The target is an HMG box domain-containing protein from the fungus Rhizophagus. Its binding site spans several helices and their neighbouring loops, mixing hydrophobic, polar and charged side chains.

Target sequence: MNININDINDDVDALNQEIANGPPLFPAPNIIPELITAQFTRRKCSRGKRRINGYGLFKLFIISQTSANSRVAINKVAGDLWNSATPDNKQEYINLCSQIN

Starting antibody Fv: VH: EVQLQQSGPELVRPGASMKISCKASGYSFDDYQDNWVKQSHGKNLEWIGLINPLFNYTSYNQKFKGKATLTVDKSSSTAYMELLSLTSEDSAVYYCARLVFDFDGHRIFDYWGQGTTLTVSS VL: QAVVTQESALTTSPGETVTLTCRSSTGAVTTGQNANWVQEKPDHLFTGLIGGTSIRNPGVPARFSGSLIGDKAALTITGAQTEDEAIYFCALGIGTRTVFGGGTKLTVL

The predicted pose of the binder on its target:
């Protein structure tokens, strides 16, 4: 019986482990806007003006501090963590996003 | 003008440790992940791990846990990899590589260092 | 234990189209594996060509394109040139790791 390393559950578990070992997701780190600047510069040439919301900033922070490459797992983990976060914790990212925008 | 300049070749004895440097220029060091790759026998590539300088966050290939330690010096825009308890199996060329990431979940290698040849003599 | 498999060698001629493939032992390659293609030229000169399956890095010639063909990642060189003679590695994201293929030596005669 082959173990499927690309199994979405294994990718989710690996990502959650990296998050648990990394910097706290809350409170929002003040340096996240620097990540947006770099990513915005990278994407300028492909499309016009693009805005990011508080969830998008949260997701970018998760991506920046992990090595996970399963985009399905990234979206599931980030979505679940965001949906379970307190309104105050979400507001931290929303406020940072408003400062960038 | 993006460049990753690695330290020169090394000849070391078994059991020693050594540290390879990777100096970044032409970009904002804190905005990208630095990755390390081993090339054995002039062909086989193995991913060792990565470090995000902004958070000093590291992730390792399980095979290299305990063998490699990744660090950064943000003031000099330099990434380091220390290899411990060297054996002849560690003789290889080691590369640093810049990794671009975005909010769509893409992870892209673009610029590579010139490589550092490590020879562990018996 | 994931293995990423590439053709060991391919030969083409200037002006021809050649396609290199990248297969995973863990299942079909999708955009979720963030396929990367990296070129190695003599004296350990590595250049990232494509990442995210199909995204060409800045400065990479348009003749290089990335795609999925069936259950594999693919690098296509449309109108190969003599300077394209090199070793091409694919890399796939599997779990939290990057796994490299064995590389394809492309000869352009």
């Amino acid at each position: 019986m082959n173990i499927n390393i690309n199994d979405i559950n294994d990718d989710v578990d690996a990502l959650n482990q990296e998050i648990a070992n990394g910097p706290p997701l809350f409170p929002a780190p003040n340096i996240i806007p620097e990540l947006i600047t770099a990513q915005f510069t990278r994407r300028k040439c492909s499309r016009g003006k693009r805005r990011i919301n508080g969830y998008g900033l949260f997701k970018l922070f998760i991506i920046s501090q992990t090595s996970a490459n399963s985009r399905v797992a990234i979206n599931k983990v980030a979505g679940d963590l965001w949906n379970s976060a307190t309104p105050d914790n979400k507001q931290e990212y929303i406020n940072l996003c408003s400062q960038i925008n | 003008e993006v460049q990753l300049q690695q330290s020169g070749p090394e000849l070391v004895r078994p059991g020693a440790s050594m540290k390879i440097s990777c100096k970044a220029s032409g970009y904002s060091f804190d905005d990208y992940q630095d990755n390390w790759v081993k090339q054995s026998h002039g062909k086989n590539l193995e991913w060792i791990g990565l470090i995000n300088p902004l958070f000093n966050y590291t992730s390792y290939n399980q095979k290299f846990k305990g063998k490699a330690t990744l660090t950064v010096d943000k003031s000099s825009s330099t990434a380091y990899m220390e290899l411990l308890s060297l054996t002849s199996e560690d003789s290889a060329v080691y590369y640093c590589a810049r990794l671009v990431f975005d909010f769509d979940g893409h992870r892209i290698f673009d610029y590579w260092g010139q490589g550092t040849t490590l020879t562990v003599s018996s | 234990q994931a293995v990423v498999t590439q053709e060991s060698a391919l030969t083409t001629s200037p002006g021809e189209t050649v396609t290199l493939t990248c297969r995973s032992s863990t299942g079909a390659v999708t955009t979720g594996q963030n396929a990367n293609w990296v070129q190695e030229k003599p004296d350990h000169l590595f250049t990232g060509l494509i990442g995210g399956t199909s995204i060409r890095n800045p400065g990479v010639p348009a003749r290089f394109s990335g795609s999925l063909i069936g259950d594999k990642a693919a690098l296509t060189i449309t109108g190969a040139q003599t300077e394209d003679e090199a070793i091409y590695f694919c890399a796939l994201g599997i779990g939290t790791r990057t796994v490299f293929g064995g590389g394809t030596k492309l000869t352009v005669l």

The prefixes H: and L: mark the binder's heavy and light chains, each numbered sequentially, and unprefixed residues belong to the target. All structures and binding outcomes here are computed, not measured. Each variant is made from and compared with the working design, the best so far, which stays unchanged unless a variant is said to replace it.

Problem: H:L54 in CDR-H2 rests against I31 and L35, while H:I108 makes no lasting target contact. What is the predicted net effect on binding of H:L54I with H:I108A?

Solution: No net effect. The isoleucine keeps I31 but loses L35, and the alanine stays clear of the target, so the interface seems to tolerate the pair.

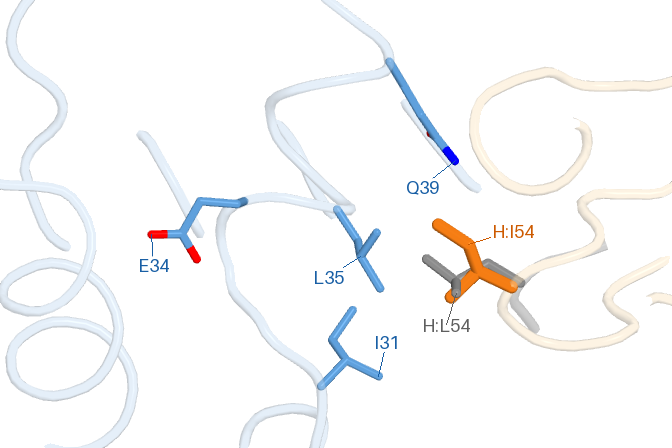
H:L54I near I31, E34, L35 and Q39, with the old side chain gray, the new one orange and target residues blue. Each close-up shows one of several predicted models, with close polar atoms joined by dashes; some don't hold up in repeat predictions, and the text doesn't count them.

Problem: H:F103 in CDR-H3 lies against R43, R50, I52 and L60. Would the model have the binder bind better or worse after H:F103Y?

Solution: Neither, it should be similar. Tyrosine retains only I52, and the salt bridge from H:D102 to R43 goes. Keeping an aromatic ring may be enough.

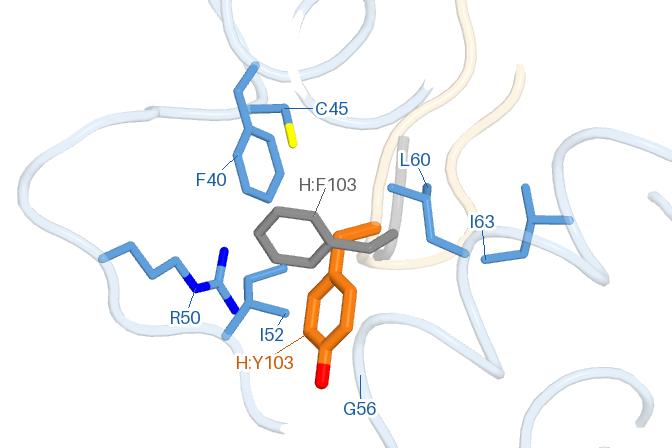
H:F103Y among F40, R50, I52, L60 and I63.

Problem: H:R107 hydrogen-bonds to N69 and the backbone of I63 and T66, and leans on S67 and N69. Is the H:R107S variant predicted to outperform the working design?

Solution: No, they perform alike. The pose shifts, serine bonds to the S67 backbone, and H:L50 and H:L99 meet T66 and S67 respectively, perhaps compensating for the lost arginine.

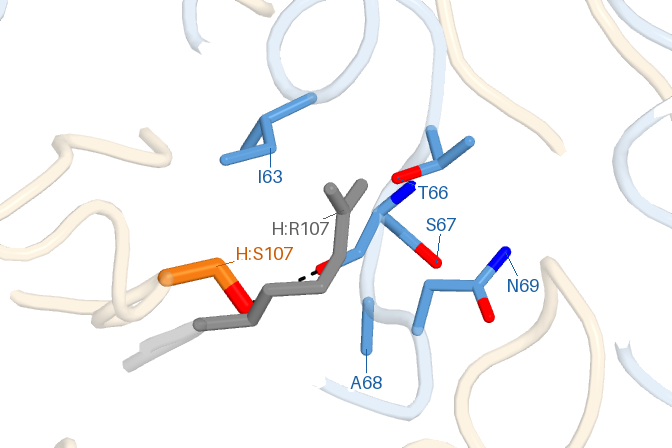
H:R107S beside I63, T66, S67 and N69.

Problem: With arginine still reaching that stretch from I63 to N69, what is H:R107Y likely to do to binding?

Solution: Likely diminish it greatly. The model cannot place the binder reliably. Since flexible arginine and small serine both fit, a rigid, broad ring may be the difficulty.

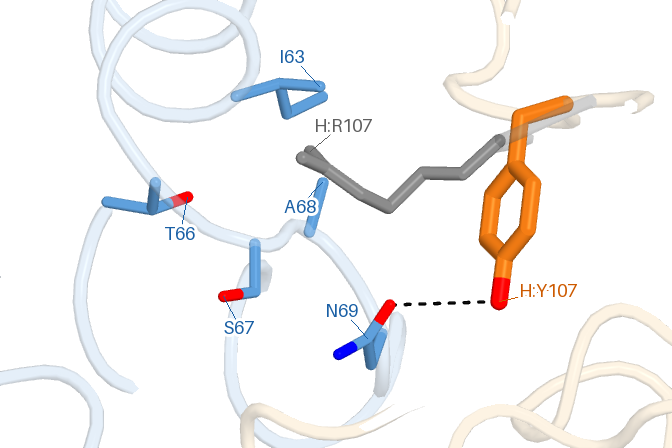
H:R107Y with I63, T66, S67 and N69.

Problem: L:Q33 in CDR-L1 only grazes N6 and N69. Does L:Q33N favour or disfavour predicted binding?

Solution: It does neither. The shorter amide still brushes N69, and L:T98 gains a hydrogen bond to that residue. This side chain probably contributes little.

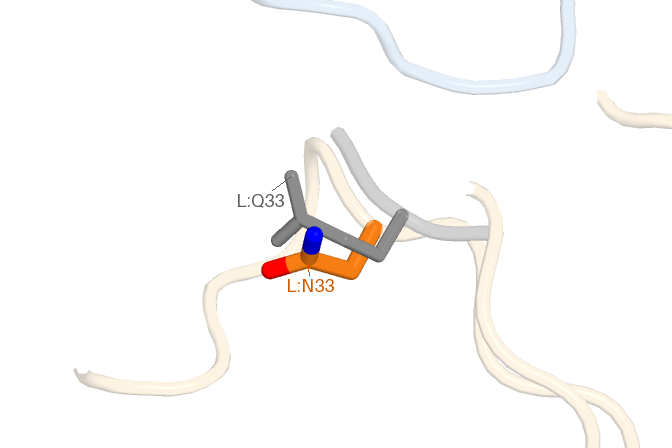
L:Q33N, with the old binder laid onto the new pose and no target residue close enough to draw.

Problem: L:G93 in CDR-L3 makes glancing contact with N69. Is L:G93R likely to be harmful to binding?

Solution: Yes, likely very harmful. No dependable pose emerges. A long, charged side chain may crowd the loop around N69 or distort CDR-L3.

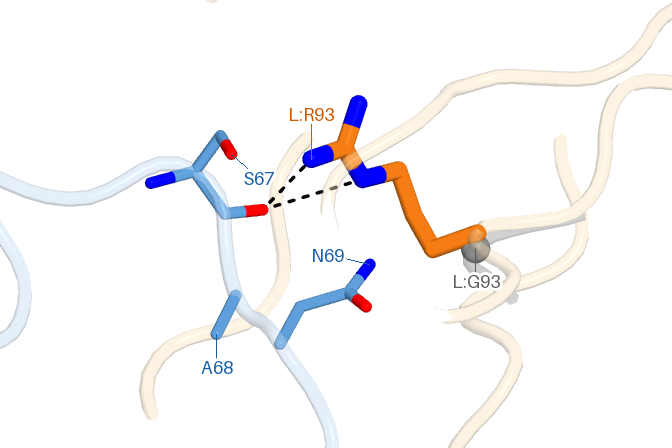
L:G93R near S67, A68 and N69.

Problem: H:H106 skims R71, and L:G95 shares a backbone hydrogen bond with N69. What is the predicted net effect of H:H106R with L:G95S?

Solution: A net loss in binding. The pose becomes uncertain, leaving no contacts to interpret. Charge repulsion or altered loop geometry could contribute, but neither mutation can be singled out.

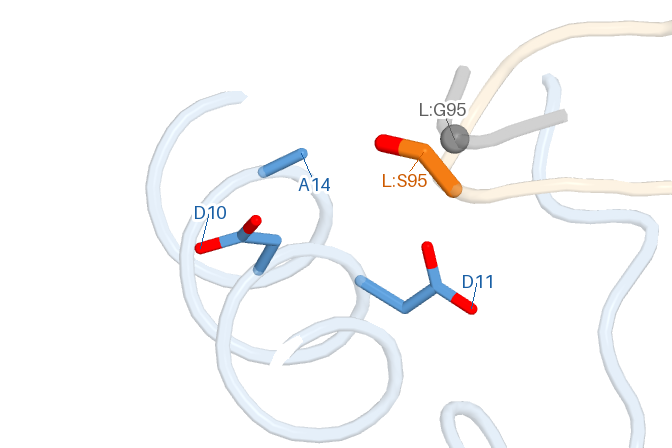
L:G95S with D10, D11 and A14.

Problem: L:T26 hydrogen-bonds to N6. Would binding be expected to get better or worse after L:T26N?

Solution: Neither, it should be similar. Asparagine holds no lasting target contact, which suggests that this peripheral bond is dispensable.

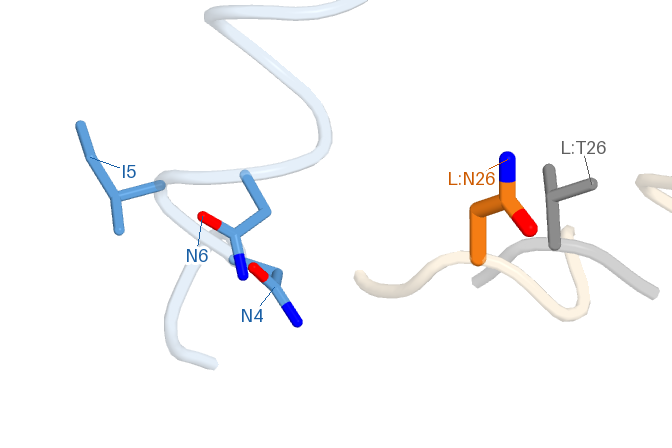
L:T26N near N4, I5 and N6.

Problem: L:G93 remains at the fringe of N69. Is the L:G93S variant predicted to outperform the working design?

Solution: No, it underperforms. Again the model finds no trustworthy placement. Serine costs less than arginine does, but both results suggest a need for glycine's small size or backbone freedom.

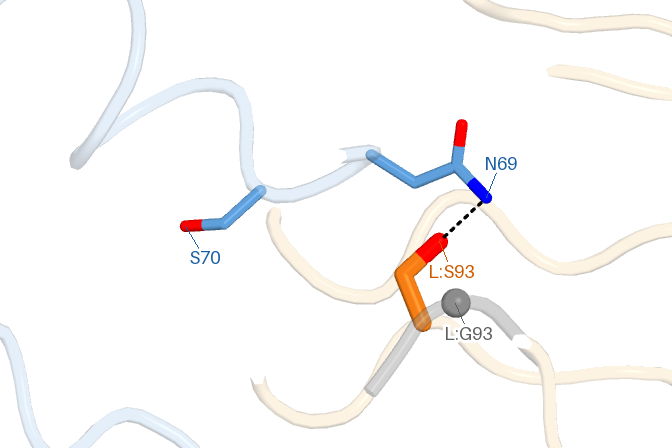
L:G93S beside N69 and S70.

Problem: H:L54 still touches I31 and L35. What is H:L54I alone likely to do to binding?

Solution: Likely nothing. Isoleucine again keeps only I31, and the salt bridge from H:D102 to R43 drops away. Either branched hydrophobic residue apparently serves.

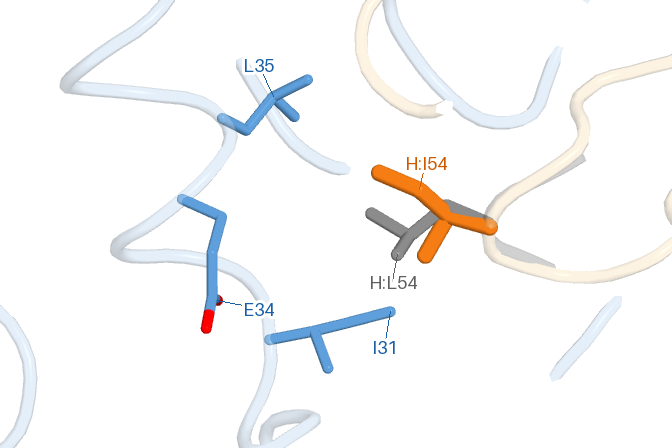
H:L54I next to I31, E34 and L35.

Problem: H:Y57 hydrogen-bonds to E18 and the Q65 backbone and lies along Q65 and T66, while L:G32 lightly touches N69, S70 and R71. Does H:Y57R with L:G32D favour or disfavour predicted binding?

Solution: It favours binding, and this variant becomes the working design. In a shifted pose, the arginine bonds to the backbone of E18 and Q65 and meets G22. The aspartate settles against S70 and R71, bonding to the R71 backbone. Each new charge lies near an opposite one, which may help, but the credit cannot be divided.

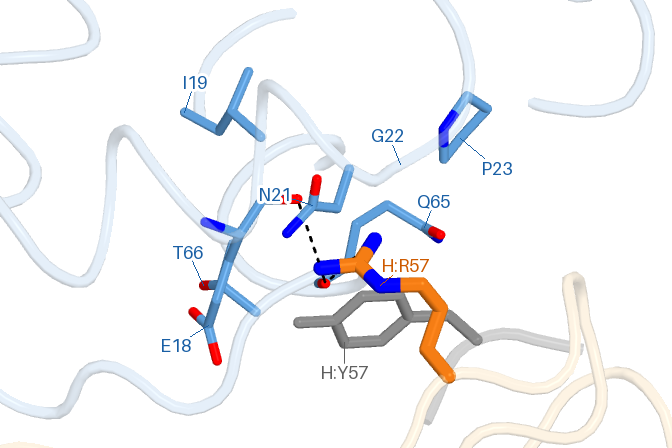
H:Y57R among E18, G22, P23, Q65 and T66.

Problem: H:R57 now touches G22 and bonds to the backbone of E18 and Q65. Is H:R57I likely to be harmful to binding?

Solution: No, likely neutral. Isoleucine keeps the G22 contact without those hydrogen bonds, so positive charge seems inessential here.

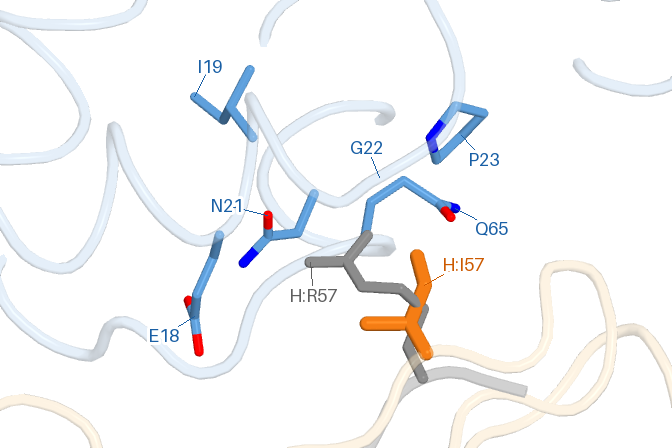
H:R57I near E18, G22, P23 and Q65.

Problem: H:Y32 lies against A38 and Q39 and bonds to the A38 backbone, and the L:G95 backbone bonds to N69. What is the predicted net effect of H:Y32L with L:G95M?

Solution: No net effect. Leucine loses touch with the target, while methionine reaches D10 and D11 and preserves the bonds to N69. Loss and gain may cancel, and L:95 evidently can carry a side chain in this setting.

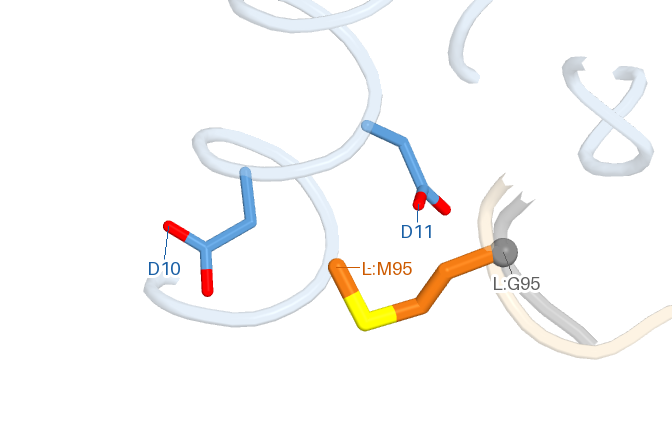
L:G95M beside D10 and D11.

Problem: H:D31 in CDR-H1 touches A38, sits near the similarly charged E34, and bonds through its backbone to Q39. Would binding be expected to get better or worse after H:D31F?

Solution: Better, and the mutation joins the working design. Phenylalanine spreads across I31, E34, L35 and A38 and retains the bond to Q39. It probably both removes repulsion and covers a hydrophobic helix face.

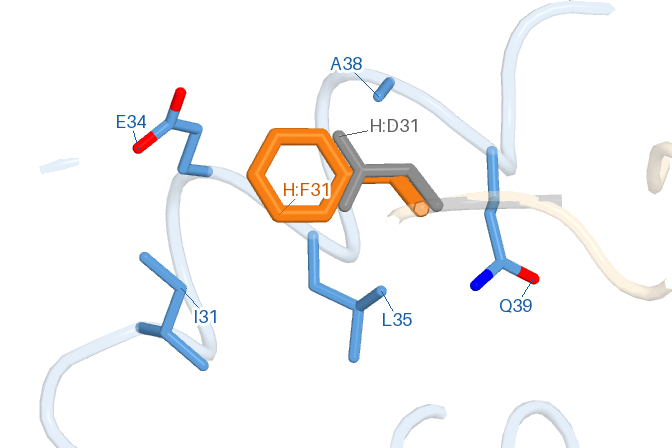
H:D31F against I31, E34, L35, A38 and Q39.

Problem: H:D34 has no persistent contact with the target. Is the H:D34M variant predicted to outperform the working design?

Solution: Yes, it outperforms, and it is carried forward. Methionine makes no lasting contact either, so direct contacts do not explain the gain. Elsewhere, H:G105 gains a backbone bond to R71 and L:N57 bonds to R42, while some CDR-H2 contacts lapse. This position usually faces the antibody's core, where methionine may support the loops better than a charge does.

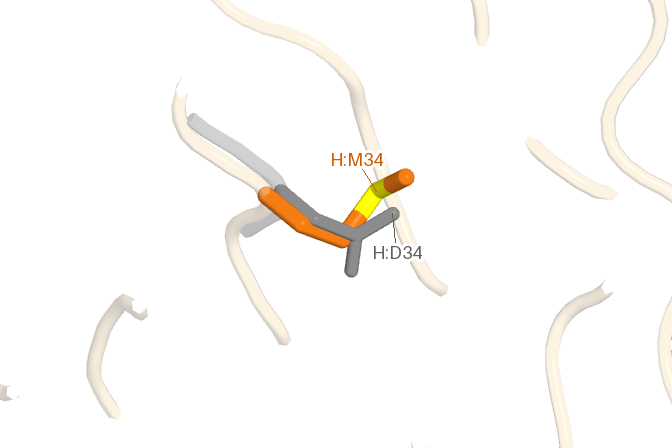
H:D34M, with no target residue close enough to draw.

Problem: H:H106 only just reaches R71. What is H:H106R alone likely to do to binding?

Solution: Likely nothing, so the working design stands. The arginine brings positive charge close to R71, perhaps with enough freedom to limit repulsion. Because the background has changed, this does not settle the earlier pairing with L:G95S.

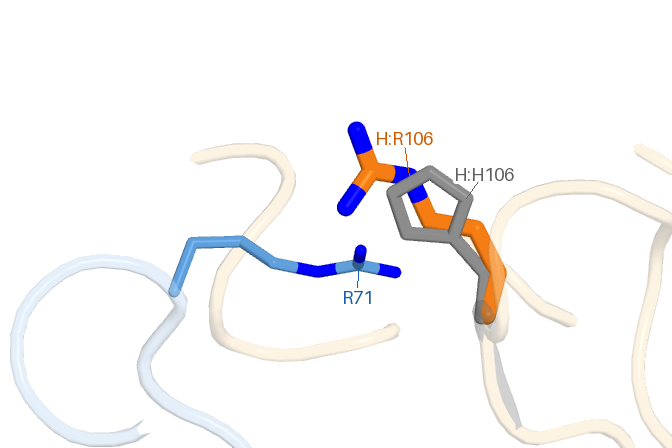
H:H106R beside R71.

The overall best design carries H:D31F, H:D34M, H:Y57R and L:G32D. It is predicted to bind far better than the start, with a confidently modelled interface.

Final sequence: VH: EVQLQQSGPELVRPGASMKISCKASGYSFDFYQMNWVKQSHGKNLEWIGLINPLFNRTSYNQKFKGKATLTVDKSSSTAYMELLSLTSEDSAVYYCARLVFDFDGHRIFDYWGQGTTLTVSS VL: QAVVTQESALTTSPGETVTLTCRSSTGAVTTDQNANWVQEKPDHLFTGLIGGTSIRNPGVPARFSGSLIGDKAALTITGAQTEDEAIYFCALGIGTRTVFGGGTKLTVL

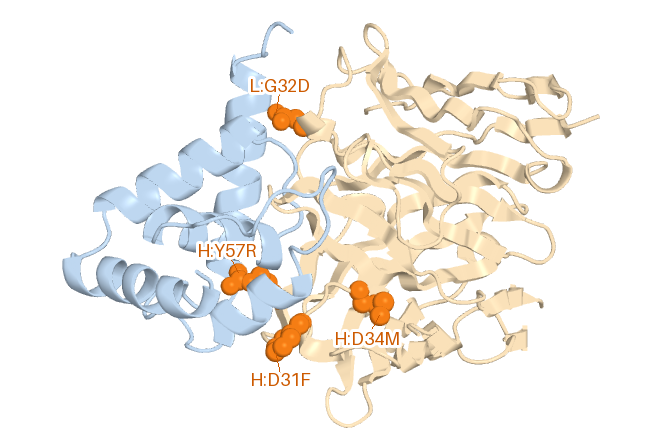
The whole final complex, with the target pale blue, the binder pale orange and side chains that differ from the start as orange spheres.

What does this target want? The predictions favour an aromatic residue over an acid at H:31, facing I31, L35 and A38, and methionine at H:34, apparently as internal support. In the final model, H:F101 and H:F103 lay their rings along the region around F40, while the acids H:D104 and H:D110 pair with R50 and R42. H:Q33, L:N34 and the CDR-L3 backbone supply hydrogen bonds along the stretch from S64 to N69. Of these supporting positions, most go unmutated, so their needs are inferred from structure.

The predictions also favour aspartate at L:32 near R71, together with arginine or isoleucine at H:57, and accept leucine or isoleucine at H:54. They argue for keeping glycine at L:93, avoiding tyrosine at H:107, and treating H:H106R combined with L:G95S with caution.